The target is a DUF2325 domain-containing protein from Myxococcota, possibly a single domain of it: MRITWIGGLDRNQAQLERMALQAGHHLEFHTGNTGGRGAAELRAAIERADLVIVLTDVNSHGGVLLAKKLCQKLGRAAFMARRCGASRFQQLLDALAQRESRYLATG

The starting binder is a nanobody (VHH): QLQLVESGGGLVQAGGSMRLSCAASGTISFPEMGWHRQAPGKQRELVAKIFIGRTSYDDSVKGRFTISRDNTKNTVYLQMNSLKVEDTAVYYCAAYDLENLGPGYWGQGTQVTVSS

In silico complex, binder last:
């Protein structure tokens, strides 16, 4: 699936992208900064997404609020996350894989 | 503060149809939501779940019940067709935390009664 990650941009992007790809997903990033072209880029990134991850502890306050509103407006599922590093992201990817296999068997 | 509010329950004759709705308060659409039911004297059981465009059904309702959602309204639906007396139960809406097993949030329930 396509996943949009909002907030907390440090330089672990390549690692997170590889982790997502290994699990069969495409990961895209947005800083959460809404200044300049940021709000339009955020909307576009959310429109492309199947799932949105919003970091609530390492994100601009305006970025979190706008991301929430856009997910609701555009009908996109969202997961609010705190303290989400590589280890916790792998746990989330495992949980998604677990759901995927359960639903495919019954779908 | 999430609240789940079910509606649409009531009395229906066997062979009939009914649609349940579950409105979630808040500004976020959960990735995974579902319906459970509890008949008198029985344990609460899973009926249907929906996860990012995928659905899962208990064998007893496959082909008769359809779960769907409208994320723009933060609402989940259960369309129940070809109803049977054994479908009589209180139906509960549930939202699931991706990081935990099982439901994290429950509605208060809506009664569905199927008469013969």
């Amino acid at each position: 699936m396509r996943i949009t990650w909002i907030g907390g941009l440090d330089r672990n992007q390549a690692q997170l992208e590889r982790m997502a790809l290994q699990a069969g997903h495409h990961l895209e990033f947005h800083t959460g900064n809404t200044g300049g072209r940021g709000a339009a880029e955020l909307r576009a990134a959310i429109e492309r997404a199947d799932l949105v991850i919003v970091l609530t502890d390492v994100n601009s306050h305006g970025g979190v609020l706008l991301a929430k509103k856009l997910c609701q407006k555009l009908g996109r599922a969202a997961f609010m996350a705190r303290r989400c590093g590589a280890s916790r992201f792998q746990q989330l990817l495992d949980a998604l894989a677990q759901r995927e296999s359960r639903y495919l068997a019954t779908g | 503060q999430l609240q789940l509010v079910e509606s649409g329950g009531g009395l229906v004759q066997a062979g009939g149809s009914m649609r349940l709705s579950c409105a979630a308060s808040g500004t976020i659409s959960f990735p995974e939501m579902g319906w459970h039911r509890q008949a008198p004297g029985k344990q609460r059981e899973l009926v249907a779940k929906i996860f990012i465009g995928r659905t899962s059904y208990d064998d007893s309702v496959k082909g008769r019940f359809t779960i769907s959602r409208d994320n723009t309204k933060n609402t989940v639906y259960l369309q129940m067709n070809s109803l049977k007396v054994e479908d009589t139960a209180v139906y509960y809406c549930a939202a699931y935390d991706l990081e935990n097993l099982g439901p994290g949030y429950w509605g208060q329930g809506t009664q569905v009664t199927v008469s013969s």

Residues are numbered sequentially along each chain, not by an antibody scheme. All structures and outcomes here are computed predictions, and nothing is measured experimentally.

The site combines target strand residues L51, A78 and F79 with a helical face carrying L92, L96, R99 and Y103. The binder's CDR1 loop lies along target A78, CDR2 gathers around target Y103, and CDR3 reaches target F79 and L92. Each trial mutates the best design so far, called the reference, and is compared with it.

## Trial 1: G104L

G104L comes out level with the reference in the prediction and is not kept. Neither glycine nor leucine at this CDR3 position makes a steady target contact, so the added hydrophobic surface has no evident partner.

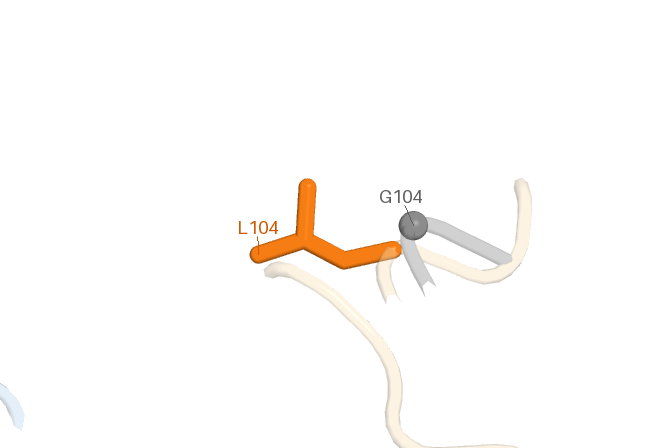
G104L has no target residue near enough to draw; close-ups show the old side chain in gray, the new in orange and target residues in blue. These views use one predicted model apiece and draw its polar contacts as dashes; the description keeps to bonds found in a majority of the models.

## Trial 2: T27Q

T27Q leaves the prediction about where it was, and the reference stays. In CDR1, threonine only grazes target K68 and Q72, while the longer glutamine rests against K68 and K69. Touching these flexible lysines is probably worth little.

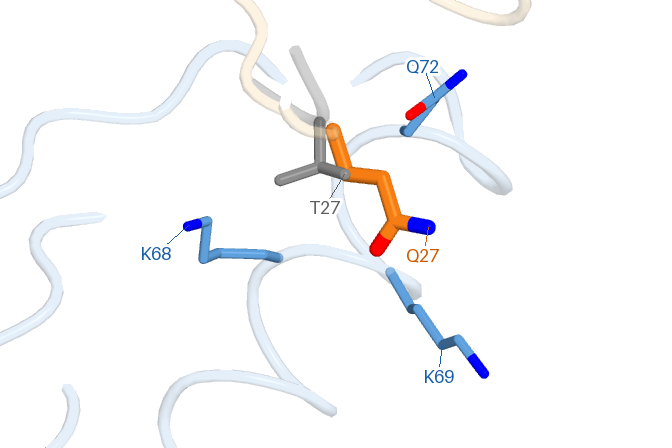
T27Q with target K68, K69 and Q72.

## Trial 3: S56Q

The prediction is essentially a tie for S56Q, which is set aside. Both residues at this CDR2 position lie against target Y103. Glutamine replaces serine's hydrogen bond to target T106 with packing, apparently an even trade.

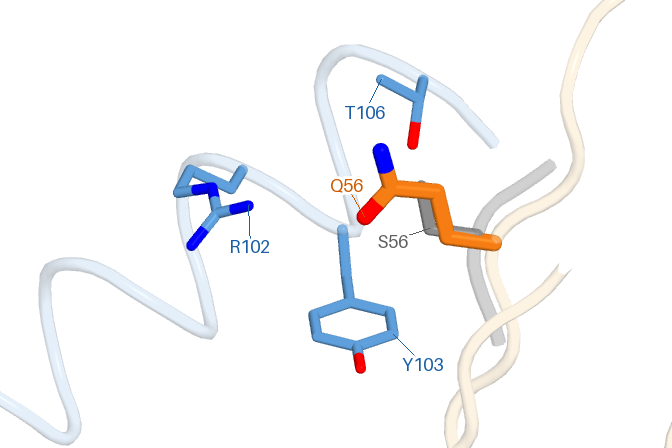
S56Q with target R102, Y103 and T106.

## Trial 4: S29K

S29K comes out behind in the prediction and is dropped. This CDR1 serine forms a backbone-to-backbone hydrogen bond with target A78. The variant cannot be placed reliably; a long, charged side chain may fit poorly where two backbones approach so closely.

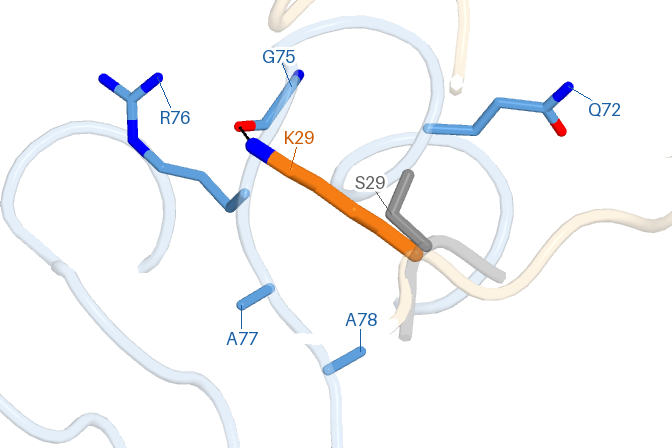
S29K with target Q72 and G75 through A78.

## Trial 5: T27Y

With T27Y, the design comes out neither ahead nor behind in the prediction, so threonine remains. Tyrosine reaches target K68 and K69, just as glutamine does. Two quite different side chains thus find the same lysines without benefit.

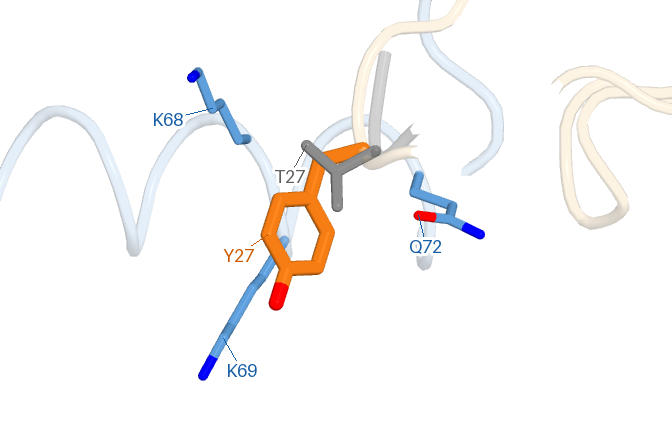
T27Y with target K68, K69 and Q72.

## Trial 6: K49W+I50V

The prediction puts K49W+I50V behind, and neither mutation is kept. In CDR2, K49 lies against target Y103 near the like-charged R102, while I50 only brushes Y103. Removing that charge looks attractive, yet no dependable pose emerges. Tryptophan's bulk or valine's weaker support of the loop could be responsible.

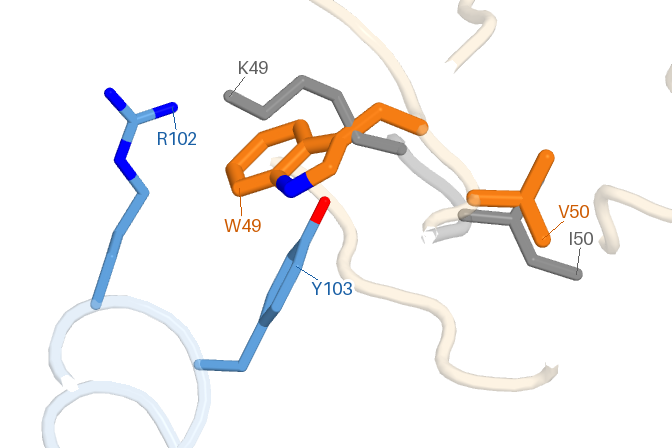
K49W+I50V with target R102 and Y103.

## Trial 7: P31D+T55F

P31D+T55F comes out far behind in the prediction and is discarded. CDR1's P31 sits against target L51 and A77, whereas CDR2's T55 skims target Y103 and G107. The variant's placement is uncertain. Trading a rigid proline for a charge beside nonpolar residues is a plausible cost, but the mutations are not tested separately.

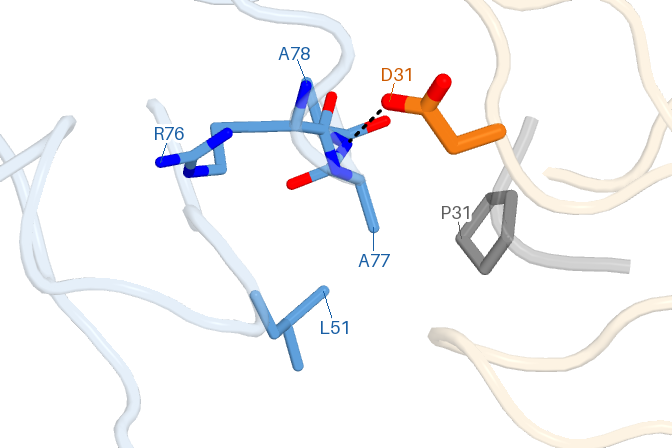
P31D with target L51, R76, A77 and A78.

## Trial 8: F51E

F51E falls far behind in the prediction, so phenylalanine stays. Its ring, in CDR2, nestles among target L96, R99 and Y103, and the glutamate variant has no convincing pose. Although a carboxylate could in principle pair with R99, this patch seems to need broad nonpolar cover.

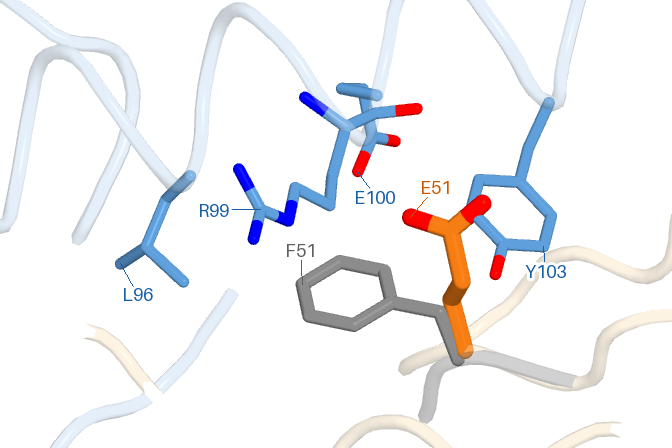
F51E, laid onto the reference pose, with target L96, R99, E100 and Y103.

## Trial 9: E99D

E99D makes no real difference to the prediction and is not adopted. The shorter CDR3 acid keeps the salt bridge to target R88 but loses contact with target F79, suggesting that this bit of packing is dispensable.

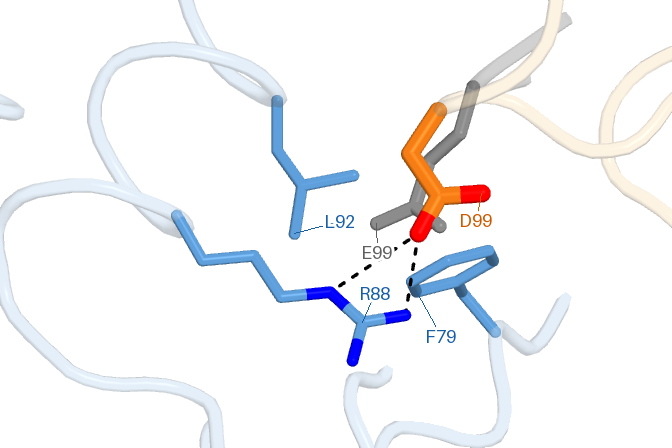
E99D with target F79, R88 and L92.

## Trial 10: S29A+L98F

S29A+L98F comes out even in the prediction, leaving the starting design as the reference. Alanine preserves the backbone hydrogen bond to target A78, which needs no serine hydroxyl. In CDR3, F98 keeps leucine's contacts with target F79 and L92 and adds packing against A95, L96 and R99. However, its backbone hydrogen bond to R99 disappears, as does binder E99's contact with F79, so gains and losses may cancel.

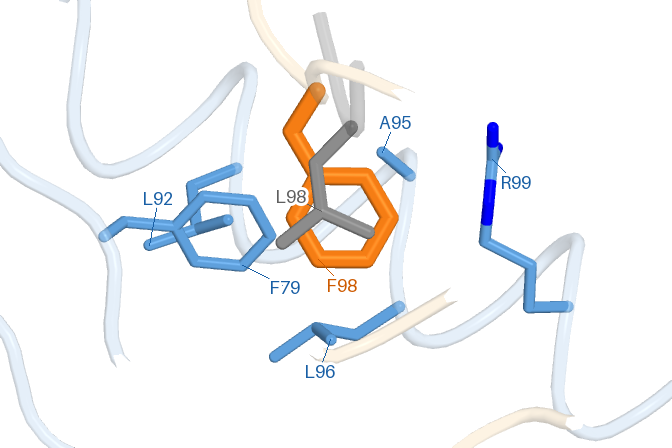
L98F with target F79, L92, A95, L96 and R99.

## Trial 11: F30G

F30G comes out ahead in the prediction and becomes the reference. The phenylalanine has no stable target contact, and glycine merely grazes target A77, but the surrounding CDR1 rearranges. Binder T27 gains a hydrogen bond to target Q72 and packing against A78, while binder I28 moves from target M80 to A77. Binder P31 leaves A77, and the backbone pairing with A78 passes from binder S29 to I28. Glycine's flexibility probably lets the loop settle differently.

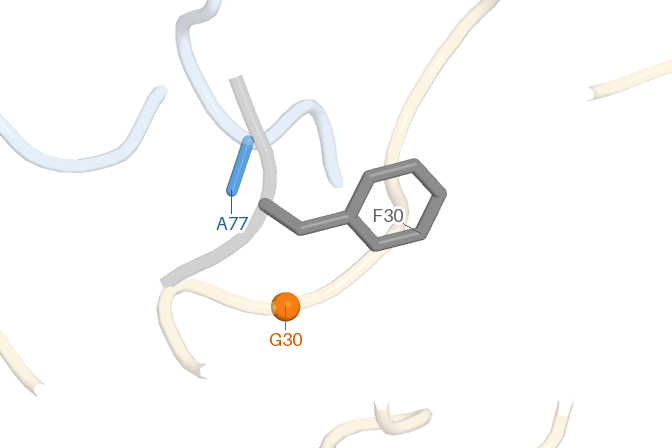
F30G with target A77, the old binder laid onto the new pose.

## Trial 12: I28F

The prediction places I28F far behind, and it is dropped. Isoleucine fits against target G75 and A77 while its backbone bonds to A78. Phenylalanine instead touches Q72 and A78 without that bond. Binder T27 also loses its hold on Q72 and A78, and binder P31 leaves target L96, suggesting that the ring pushes CDR1 out of position.

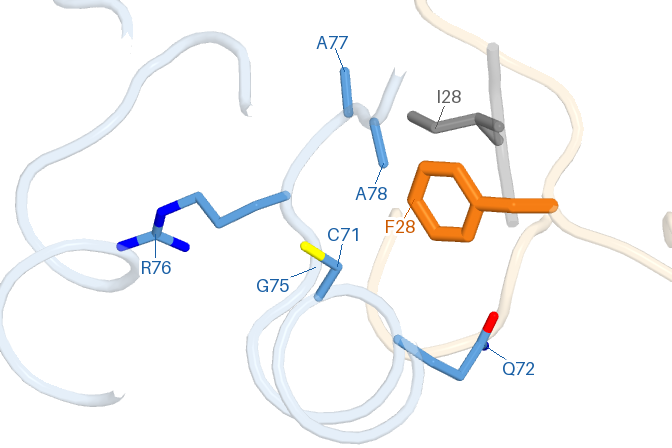
I28F with target C71, Q72 and G75 through A78.

## Trial 13: G26Y+L98Y

G26Y+L98Y ends up far behind in the prediction and is not kept. CDR1's G26 scarcely reaches target Q72, while CDR3's L98 covers target L92, A95 and L96. The variant has no reliable pose. Burying a hydroxyl at 98 or losing glycine's freedom at 26 might each be costly.

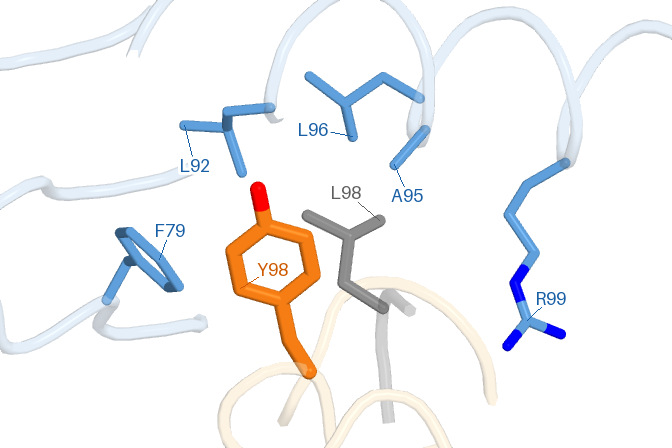
L98Y, laid onto the reference pose, with target F79, L92, A95, L96 and R99.

## Trial 14: L98I

With L98I, the design comes out ahead in the prediction, and the mutation joins F30G in the reference. Isoleucine retains the contacts with target L92, A95 and L96 and the backbone hydrogen bond to R99, and also reaches L51 and F79. Branching nearer the backbone seems to suit this hydrophobic pocket. The gain comes despite binder T27 losing its hydrogen bond to target Q72, and binder F51 its packing against R99.

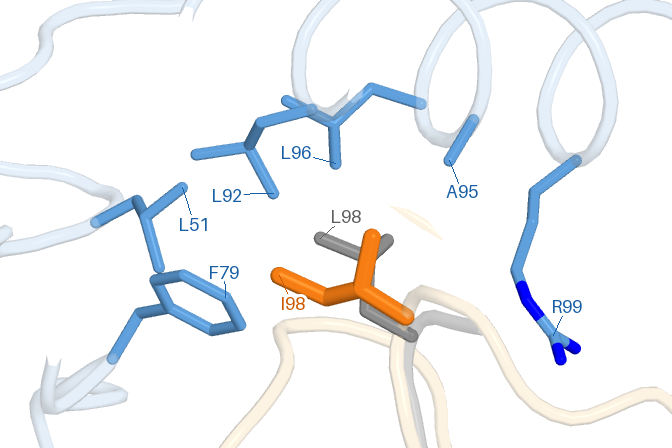
L98I with target L51, F79, L92, A95, L96 and R99.

## Trial 15: K49D+T55W

K49D+T55W comes out far behind in the prediction, so the reference stands. Like lysine, D49 lies against target Y103, and it adds a hydrogen bond to Y103 and a salt bridge to R102. W55, like threonine, hardly meets Y103. But the whole pose shifts: binder L101 picks up target Q91, while CDR1 loses contacts with target A77 and A78, including the backbone bond. Those distant losses may outweigh the local gains, though which mutation causes them is unresolved.

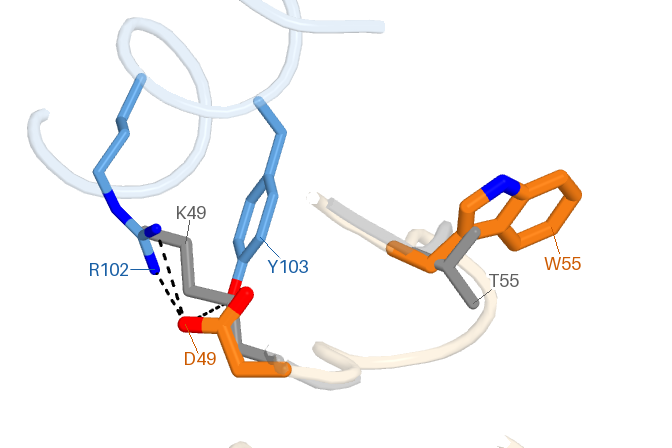
K49D+T55W with target R102 and Y103, the old binder laid onto the new pose.

## Trial 16: I98D

I98D lands far behind in the prediction and is discarded. Isoleucine fills the pocket formed by target L51, F79, L92, A95 and L96, and the aspartate variant cannot be positioned with confidence. Stripping water from a charge to bury it there is likely expensive.

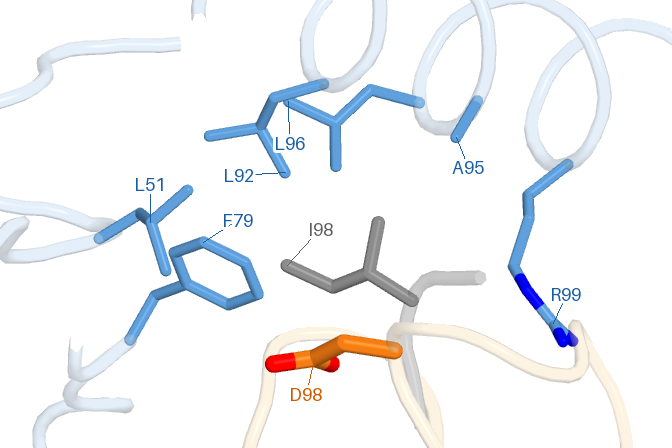
I98D, laid onto the reference pose, with target L51, F79, L92, A95, L96 and R99.

## Trial 17: R54F+D97W

In the prediction, R54F+D97W comes out far behind, and neither mutation carries forward. CDR2's R54 lies along target E100, Y103 and L104 and forms a salt bridge with E100; CDR3's D97 bonds through its backbone to target R99. No trustworthy pose results. Phenylalanine cannot make that salt bridge and tryptophan may distort CDR3, so either could contribute.

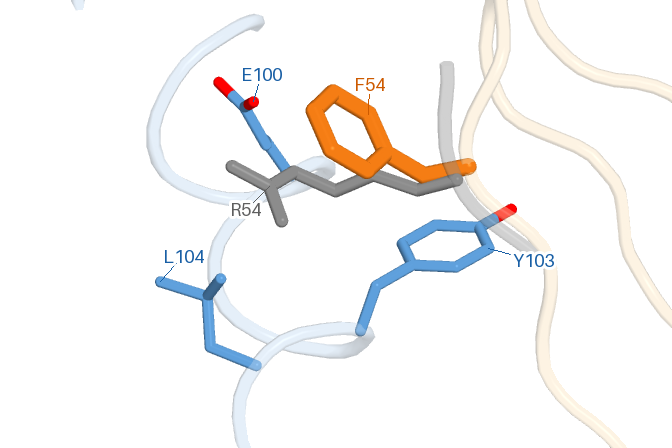
R54F, laid onto the reference pose, with target E100, Y103 and L104.

## Trial 18: I52V+G53R

I52V+G53R comes out ahead in the prediction, and both mutations enter the reference. In CDR2, valine keeps isoleucine's contacts with target M1 and D50. Where glycine has no steady partner, R53 forms a salt bridge with D50, and binder F51 regains its contact with target R99. The new charge pair is a plausible explanation, although neither mutation is tested alone.

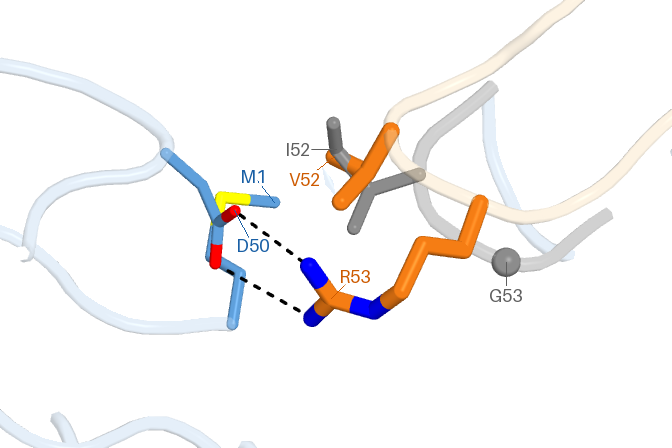
I52V+G53R with target M1 and D50.

## The final design

The best design carries F30G+I52V+G53R+L98I and comes out far ahead of the start in the prediction, with a confidently modelled interface.

Its sequence is: QLQLVESGGGLVQAGGSMRLSCAASGTISGPEMGWHRQAPGKQRELVAKIFVRRTSYDDSVKGRFTISRDNTKNTVYLQMNSLKVEDTAVYYCAAYDIENLGPGYWGQGTQVTVSS

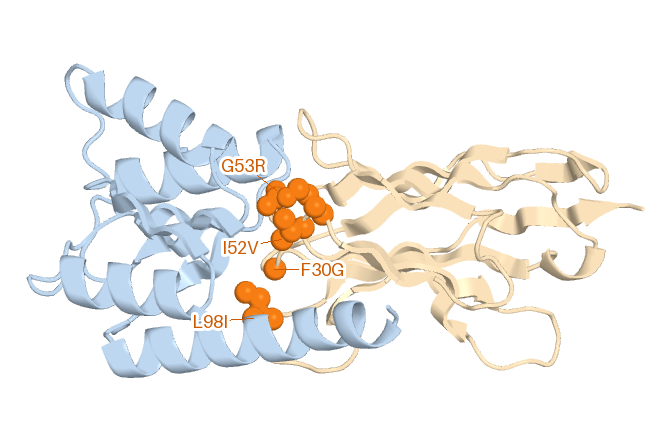
The final complex, with the target pale blue, the binder pale orange and side chains that differ from the start as orange spheres.

The predictions favor a binder with a nonpolar center. Binder position 98 fills the pocket between target L51, F79, L92, A95 and L96, where isoleucine does better than leucine, and aromatic F51 covers the target helix from L96 to Y103. Complementary charges surround this center: binder E32, R53, R54 and E99 pair with target R99, D50, E100 and R88, respectively. In CDR1, the favored arrangement has glycine at 30, proline at 31 and isoleucine at 28, whose backbone pairs with target A78.

The substitutions tried at binder positions 27, 56 and 104 offer no predicted gain, and either acid serves at 99. The predictions argue against acids at binder 51 or 98, phenylalanine at 28 and lysine at 29. They also suggest avoiding changes that gain a local salt bridge while pulling CDR1 off its strand.